# Point mutations in a minibinder against a DUF1579 protein

The target is a DUF1579 family protein from Rhodanobacteraceae.

Target sequence: MHRSPRAQRGATFALAALAGAAGLFARTAPAQADTAPTLAPLAGFVGHWHCEGRFANGKPIRSSESFTIELGGQWLHMRHADEPPNRYLADSWWGYDKVAKHFTATVFDDFGGDRRYTSIGWAGDTLTLENVATSGYLDRFAFQRHGDDAYRVTYTYRNRSGAWQLGDEQSCMRDAQMPRS

Starting binder sequence: MSTAEKLAKIIKKYADDYDGLKDALQKFKKTPSTPEEKEIYDEAVQMVKRGYSANEIAEALEE

In silico complex, binder last:
């Protein structure tokens, strides 16, 4: 009689733990039944967010960010818009590469850019997009989740000296749901 | 002149004209031809996006 006590699997594995993982983390968009399974880990972003933060030089940023599931559930579309006096605008499309087995994002912006990023997914509460190198300039977005209704996004880049530098950081809070004035 | 010098001139010329700066940088995007020149372009554009002054960017590019 030498069953491992750790194999008390039956009780806990009655999927309370596993079902909790799927249901719990995917619940941030409970009405989004059309999210493709490969995008389910990103469903918590869906919605509208107001962000406040600063650039590394201390200038303030205010922005809105919105995420929607689009194109038959295959893409998570993110829109970022700075509030005056800043003017930066970007749309990005986040997907999943089933062959490479990682997330992707392409960022189109009002400077005519189309930078590409990949992510291996969540590491704890942080999801990091790293650029697909096309030059020696490297950059990253790190999204750190704080529950269902807040995240912090940090942009860093590596300058020619080889040291990673802060570019900007914003704290984002989920906006109230529709209908809203 | 070098790519860094050309970009510094553009950024200083349009320091008070954000829309003109965006247009000039987009027109310049195809001018870099080597990996090193593209790195300099990418750095300059990202610094503009992050609110650095024209002088700060020019100094960074001339390193």
């Amino acid at each position: 009689m030498h069953r491992s006590p750790r194999a008390q699997r039956g009780a806990t594995f009655a999927l309370a733990a596993l079902a909790g993982a799927a249901g719990l983390f995917a619940r941030t968009a409970p009405a989004q039944a059309d999210t493709a399974p490969t995008l389910a880990p990103l469903a918590g972003f869906v919605g509208h967010w107001h962000c406040e933060g600063r650039f590394a030089n201390g200038k303030p940023i205010r922005s809105s960010e919105s995420f929607t599931i689009e194109l038959g559930g295959q893409w998570l579309h993110m829109r970022h818009a700075d509030e005056p006096p800043n003017r930066y605008l970007a749309d990005s499309w986040w997907g999943y590469d089933k062959v490479a087995k990682h997330f992707t994002a392409t960022v189109f912006d009002d400077f005519g850019g189309d930078r590409r990023y990949t992510s291996i997914g969540w590491a704890g509460d942080t999801l990091t997009l790293e650029n697909v190198a096309t030059s020696g300039y490297l950059d990253r977005f790190a999204f750190q989740r704080h529950g269902d209704d807040a995240y912090r996004v940090t942009y860093t880049y590596r300058n020619r000296s080889g040291a990673w530098q802060l570019g900007d950081e914003q704290s984002c809070m989920r906006d109230a749901q529709m209908p809203r004035s | 002149m070098s790519t860094a010098e050309k970009l510094a001139k553009i950024i200083k010329k349009y320091a008070d004209d954000y829309d003109g700066l965006k247009d000039a940088l987009q027109k310049f995007k195809k001018t870099p031809s080597t990996p090193e020149e593209k790195e300099i372009y990418d750095e300059a554009v990202q610094m503009v996006k992050r609110g650095y002054s024209a002088n700060e960017i020019a100094e960074a590019l001339e390193e």

Every structure and effect described here comes from comparing computed models, and none has been measured.

## 1. G51->Q

Is the G51->Q variant predicted to gain or lose affinity relative to the starting binder? It gains affinity and becomes the current lead.

Binder G51, in the loop after helix 3, offers only a backbone hydrogen bond to target K59. Glutamine keeps that bond, adds a backbone bond to target N57 and rests against target F55. Binder Q26 also meets target G112. The benefit probably comes from covering an aromatic surface that glycine, with no side chain, cannot reach.

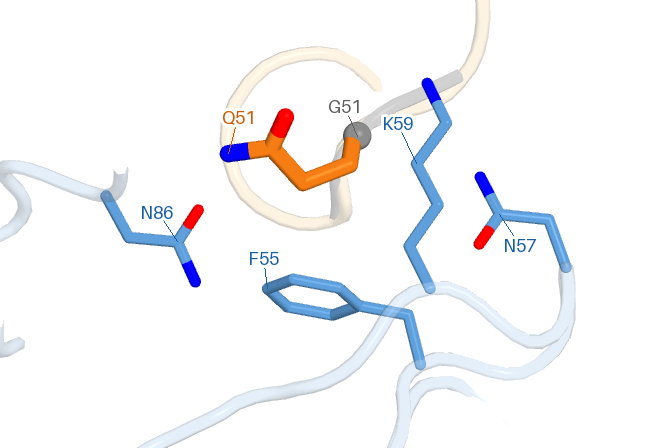
G51->Q near target F55, N57, K59 and N86, with the old residue in gray, the new one in orange and target residues in blue. These views use one predicted model apiece and draw its polar contacts as dashes; the text counts only contacts that most of the models share.

## 2. P35->N

For predicted binding, is P35->N an upgrade or a downgrade? Neither; it is a sideways move, and the current lead stays.

Binder P35, in helix 3, has no lasting contact with the target. Asparagine reaches target S135 and hydrogen-bonds to the backbone of target G136. A new hydrogen bond may earn little when both partners could bond to water instead.

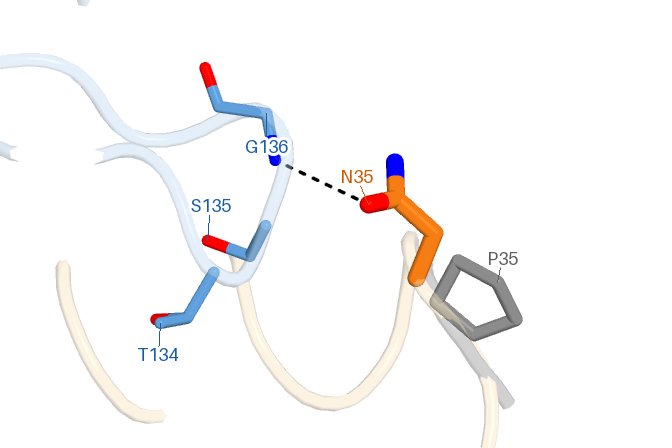
P35->N near target T134, S135 and G136.

## 3. K22->Q

Will K22->Q let the binder engage the target more strongly in the model? No, about as strongly, so the lysine stays.

Binder K22, in helix 2, lies against target D110 and F111 and forms a salt bridge with D110. Glutamine keeps the F111 contact and hydrogen-bonds to the side chain and backbone of D110, while binder Q51 gains a bond to target N86. In this design, the new bonds seem to offset the lost charge pair.

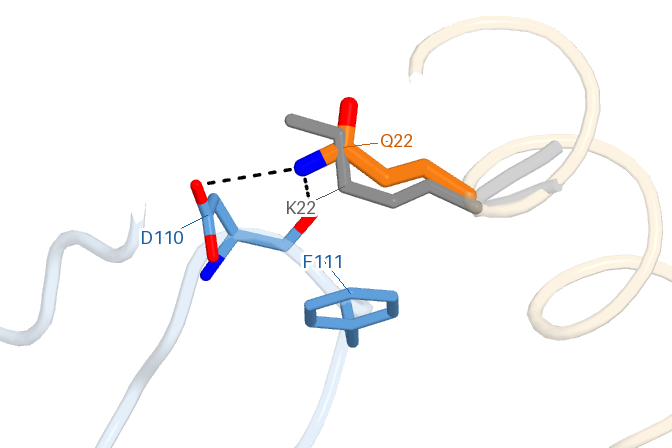
K22->Q near target D110 and F111.

## 4. E43->Q

Does predicted binding survive E43->Q intact? Yes, intact but no better, and the current lead is unchanged.

Binder E43, in helix 3, touches and hydrogen-bonds to target N159. Glutamine keeps the bond, adds one to target R160 and leans on target Y137. Elsewhere, binder K38 gains a salt bridge with target D114, while binder E39 slips off target G136 and R160. The negative charge at position 43 appears dispensable.

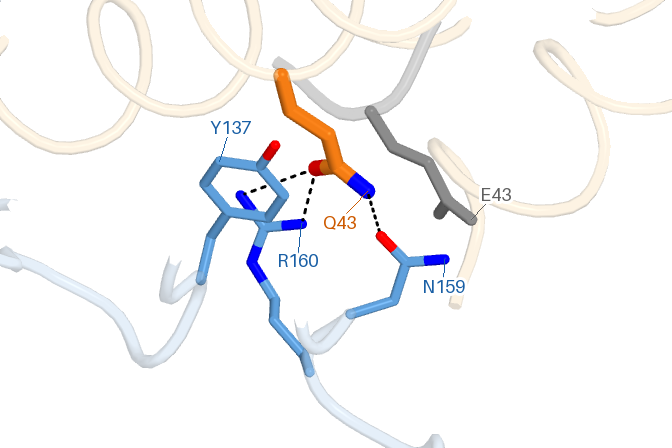
E43->Q near target Y137, N159 and R160.

## 5. K29->M

Going by predicted binding, should we keep or toss K29->M? Toss it; binding worsens sharply.

Binder K29, in helix 2, only grazes target G112, G113 and D114, and methionine finds no regular partner. Binder D42 also loses its hydrogen bond to target S135. These small changes do not explain so large a drop, although lysine's positive charge may matter near the acidic D114.

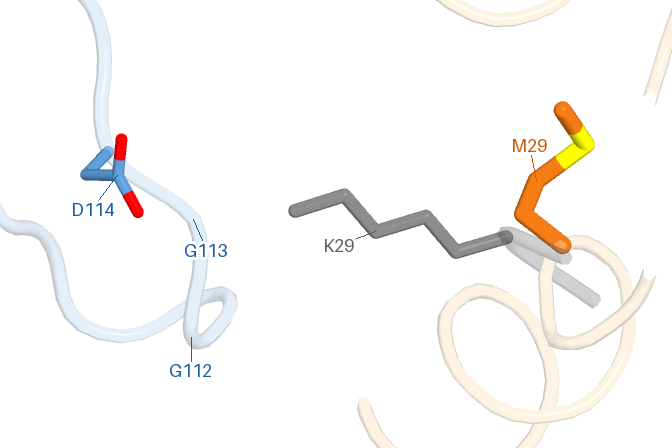
K29->M near target G112, G113 and D114.

## 6. Q51->R

What verdict does the prediction give Q51->R? Neutral; binding is flat, and glutamine stays.

Like glutamine, arginine in this binder loop lies against target F55 and makes backbone hydrogen bonds to target N57 and K59. It adds a bond to target N86 but brings its positive charge close to K59, and these effects may cancel. What the two residues share, a side chain long enough to cover F55, is probably what counts.

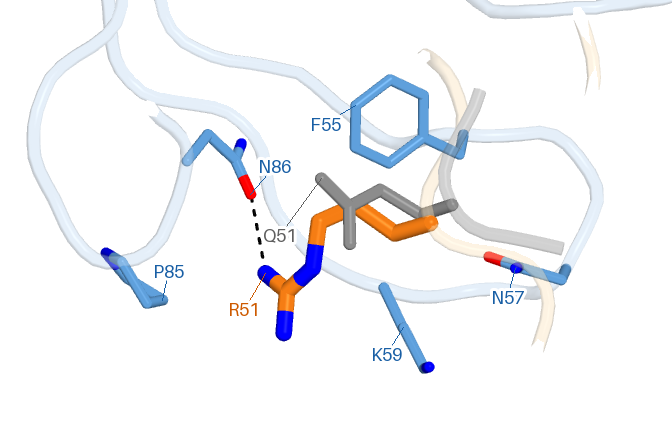
Q51->R near target F55, N57, K59 and N86.

## 7. D42->N

Is the D42->N variant expected to lose or gain affinity relative to the current lead? It loses a great deal and is dropped.

Binder D42, in helix 3, hydrogen-bonds to target S135 and sits against target Y137. Asparagine keeps only the Y137 contact. The two side chains are nearly the same shape, which points to the lost charge. Target R115 is nearby and forms a salt bridge with D42 in the starting model.

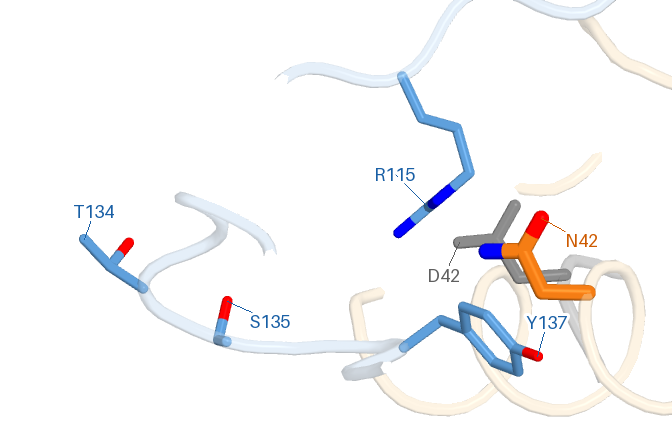
D42->N near target R115, S135 and Y137.

## 8. K38->T

Does the model make K38->T an upgrade or a downgrade for binding? Neither, so the current lead stands.

Binder K38, in helix 3, just brushes target S135, and threonine settles more closely against it. Binder D42 loses its hydrogen bond to S135 at no net cost, which suggests that this bond alone does not account for the aspartate's value.

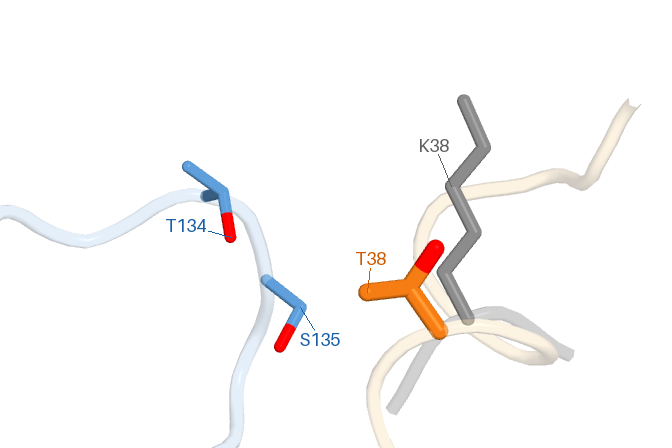
K38->T near target T134 and S135.

## 9. D42->Q

Is D42->Q predicted to help the binder engage the target more strongly? No, less strongly, and the aspartate stays.

Glutamine at binder position 42 keeps the contact with target Y137 and trades the hydrogen bond to target S135 for one to target R115. Reaching R115 may be why it suffers less than asparagine. Both neutral amides fall short, which supports a preference for negative charge.

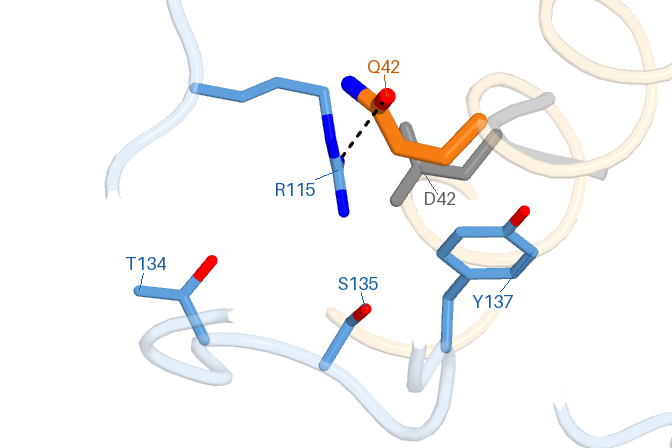
D42->Q near target R115, S135 and Y137.

## 10. I40->Q

Does computed binding come through I40->Q intact? Yes, essentially unchanged, and the mutation is not carried forward.

Binder I40, in helix 3, skims target R160, and glutamine does the same. Binder Q51 gains contacts with target K59 and N86 without net benefit. Position 40 seems peripheral enough to accept either a hydrophobic or a polar side chain.

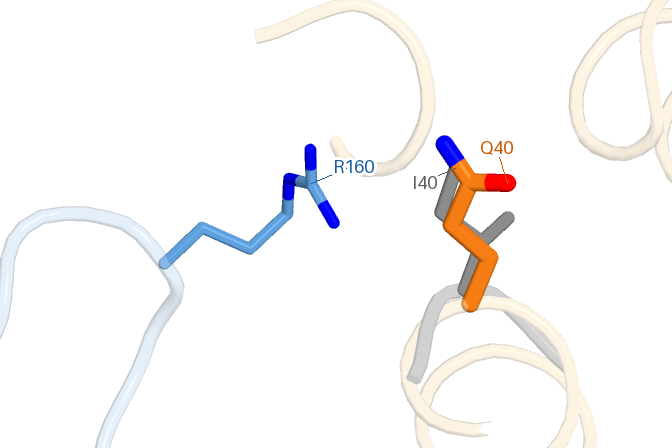
I40->Q near target R160.

## 11. R50->Y

Is R50->Y one to keep or toss, on predicted binding? Toss it; binding worsens.

Binder R50, at the end of helix 3, lies along target F55, Y155 and G167 and forms a salt bridge with target D168. Tyrosine covers the same surface but cannot pair charges. Binder Y52 gains a hydrogen bond to target Y157, while binder D42 and Q51 lose theirs to target S135 and K59. Arginine probably suits this site because it supplies both packing and charge.

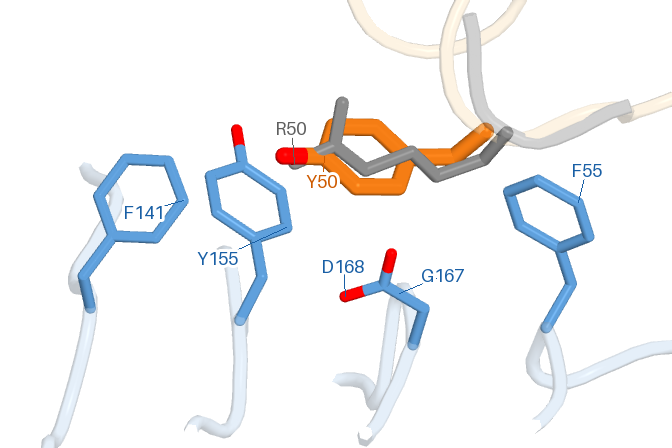
R50->Y near target F55, Y155, G167 and D168.

## 12. L25->M

What verdict would you give L25->M for predicted binding? Unfavorable; binding goes down, so leucine stays.

Binder L25, in helix 2, presses against target F111, a ring that binder helices 2 and 3 both grip. Methionine is also hydrophobic, yet it fails to hold that contact. Leucine's branched, less flexible shape probably fits the ring better.

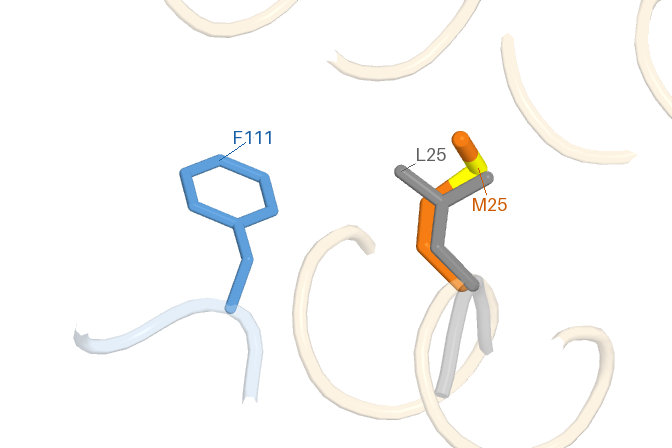
L25->M near target F111.

## 13. Y52->F

Does the Y52->F variant lose or gain predicted affinity against the current lead? It gains affinity and takes over as the current lead, carrying Q51 with it.

Binder Y52, in the loop after helix 3, has only glancing contact with target A56 and N57. Phenylalanine rests against target Y157, and neighboring binder Q51 exchanges its backbone bond to target K59 for a hydrogen bond to target N86. Removing the hydroxyl probably lets the ring settle onto an aromatic surface without burying a polar group.

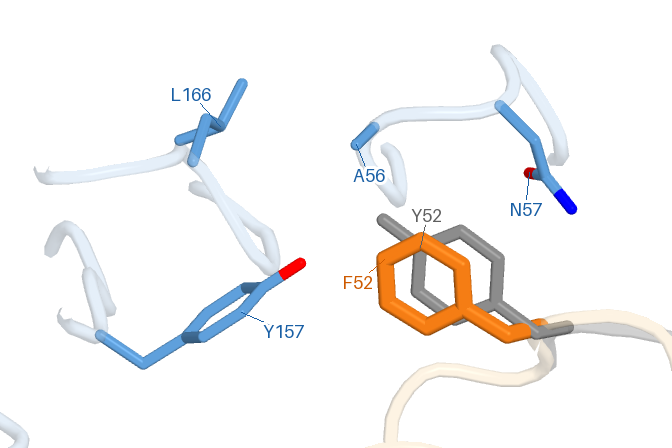
Y52->F near target A56, N57 and Y157.

## 14. K49->R

For modelled binding, is K49->R an upgrade or a downgrade? A downgrade, and it is set aside.

Binder K49, in helix 3, runs along target Y88 and F111 and forms a salt bridge with target D109. Arginine keeps Y88 but leaves F111 and D109 for target F55, H80 and D82. Farther along the helix, binder D42 loses target S135 and Y137. Despite a new salt bridge with D82 and some gains elsewhere, the bulkier side chain seems to disturb how the helix sits.

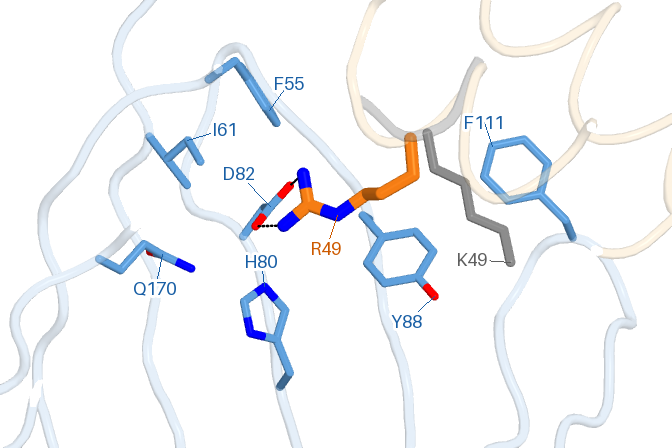
K49->R near target F55, H80, D82, Y88 and F111.

## 15. K22->Q

With F52 now in the binder, will K22->Q give stronger predicted engagement? No, far weaker, so the lysine stays.

Glutamine again replaces the salt bridge to target D110 with hydrogen bonds and keeps the contact with target F111. It also removes a positive charge near target R87, and binder E43 gains a salt bridge with target R160. The contacts do not explain why a mutation that was neutral in variant 3 is now so costly. Tolerance in one design evidently need not transfer to the next.

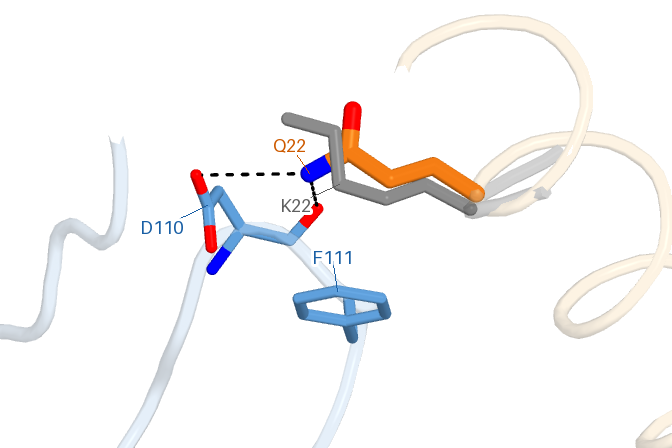
K22->Q near target D110 and F111.

## 16. Q26->F

Does predicted binding survive Q26->F intact? Yes, with no gain, and the current lead keeps its glutamine.

Binder Q26, in helix 2, touches target F111 and G112. Phenylalanine meets only G112, so the new ring does not pair with F111. Added hydrophobic bulk seems to bring little when it misses the hydrophobic surface.

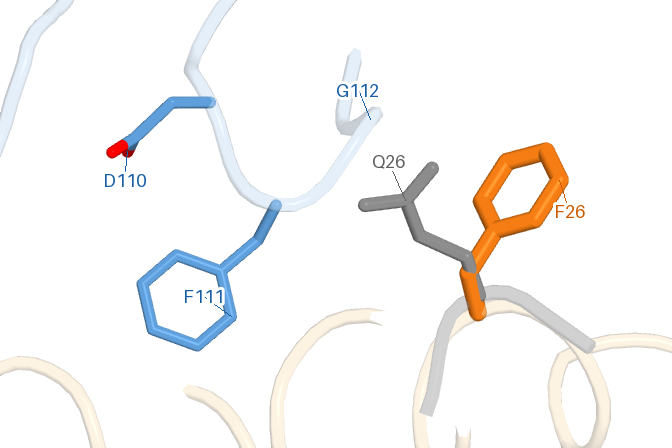
Q26->F near target D110, F111 and G112.

## 17. E43->L

Judged by expected binding, do we keep or toss E43->L? Keep it; binding improves, and this variant becomes the current lead.

In the preceding lead, binder E43 lies against target Y137 and R160. Leucine retains both and reaches target Y157, while binder F52 gains contact with target A56. Since glutamine was neutral here in an earlier design, the gain probably comes from placing a nonpolar side chain against the tyrosines, more than from removing the charge.

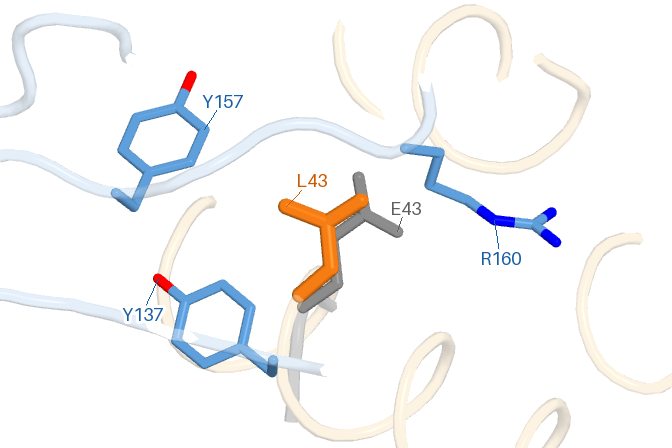
E43->L near target Y137, Y157 and R160.

## 18. E36->D

What is the predicted verdict on E36->D? Neutral; binding is flat, and the current lead stays.

Binder E36, early in helix 3, forms a salt bridge with target R160, and the shorter aspartate does too. Binder K29 and E39 gain salt bridges with target D114 and R160 respectively, while binder L61 loses its backbone bond to R160. The flexible arginine can apparently accommodate either acid.

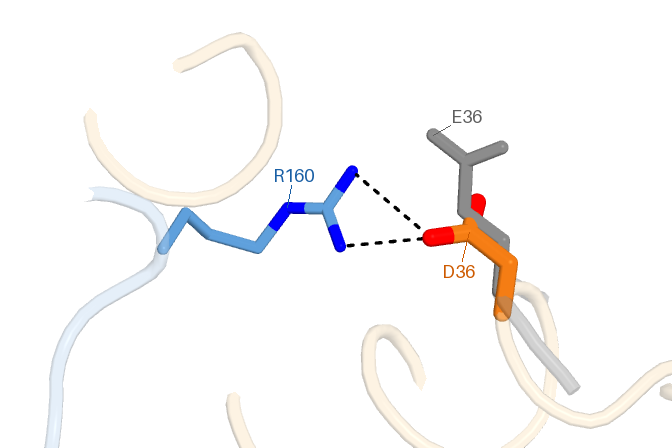
E36->D near target R160.

## The resulting design

The best design carries E43->L/G51->Q/Y52->F. It is predicted to bind far better than the starting binder, and its interface is modelled with confidence.

Final binder sequence: MSTAEKLAKIIKKYADDYDGLKDALQKFKKTPSTPEEKEIYDLAVQMVKRQFSANEIAEALEE

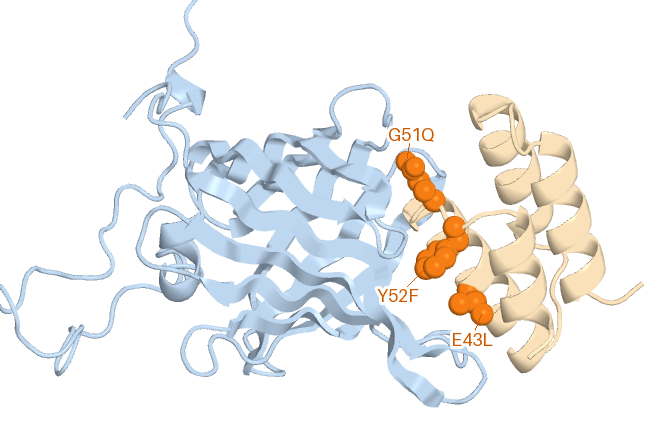
The final complex, with the target in pale blue, the binder in pale orange and the side chains that differ from the start as orange spheres.

## What this target wants from a binder

The predictions favor close packing on the target's aromatic residues. Target F111 is surrounded by binder Y18, K22, L25, Q26, V48 and K49, and leucine outperforms methionine at position 25. Target Y137 and Y157 favor nonpolar neighbors, with binder L43 touching both and binder F52 touching Y157. Target F55 favors a long side chain at binder position 51, either glutamine or arginine.

They also favor particular charged residues: binder D42 near target S135 and R115, binder K49 against target D109, and binder R50 against target D168. Binder K22 and K29 are best retained, although the contacts do not fully explain their importance. Binder positions 26, 35, 36, 38 and 40 tolerate the replacement tried at each, without benefit.

On these predictions, avoid neutralizing the favored charges, and do not assume that a conservative swap such as K49->R or L25->M is harmless. Extra polar contacts at the rim bring little, whereas each mutation that improves predicted binding adds packing against target F55 or Y157.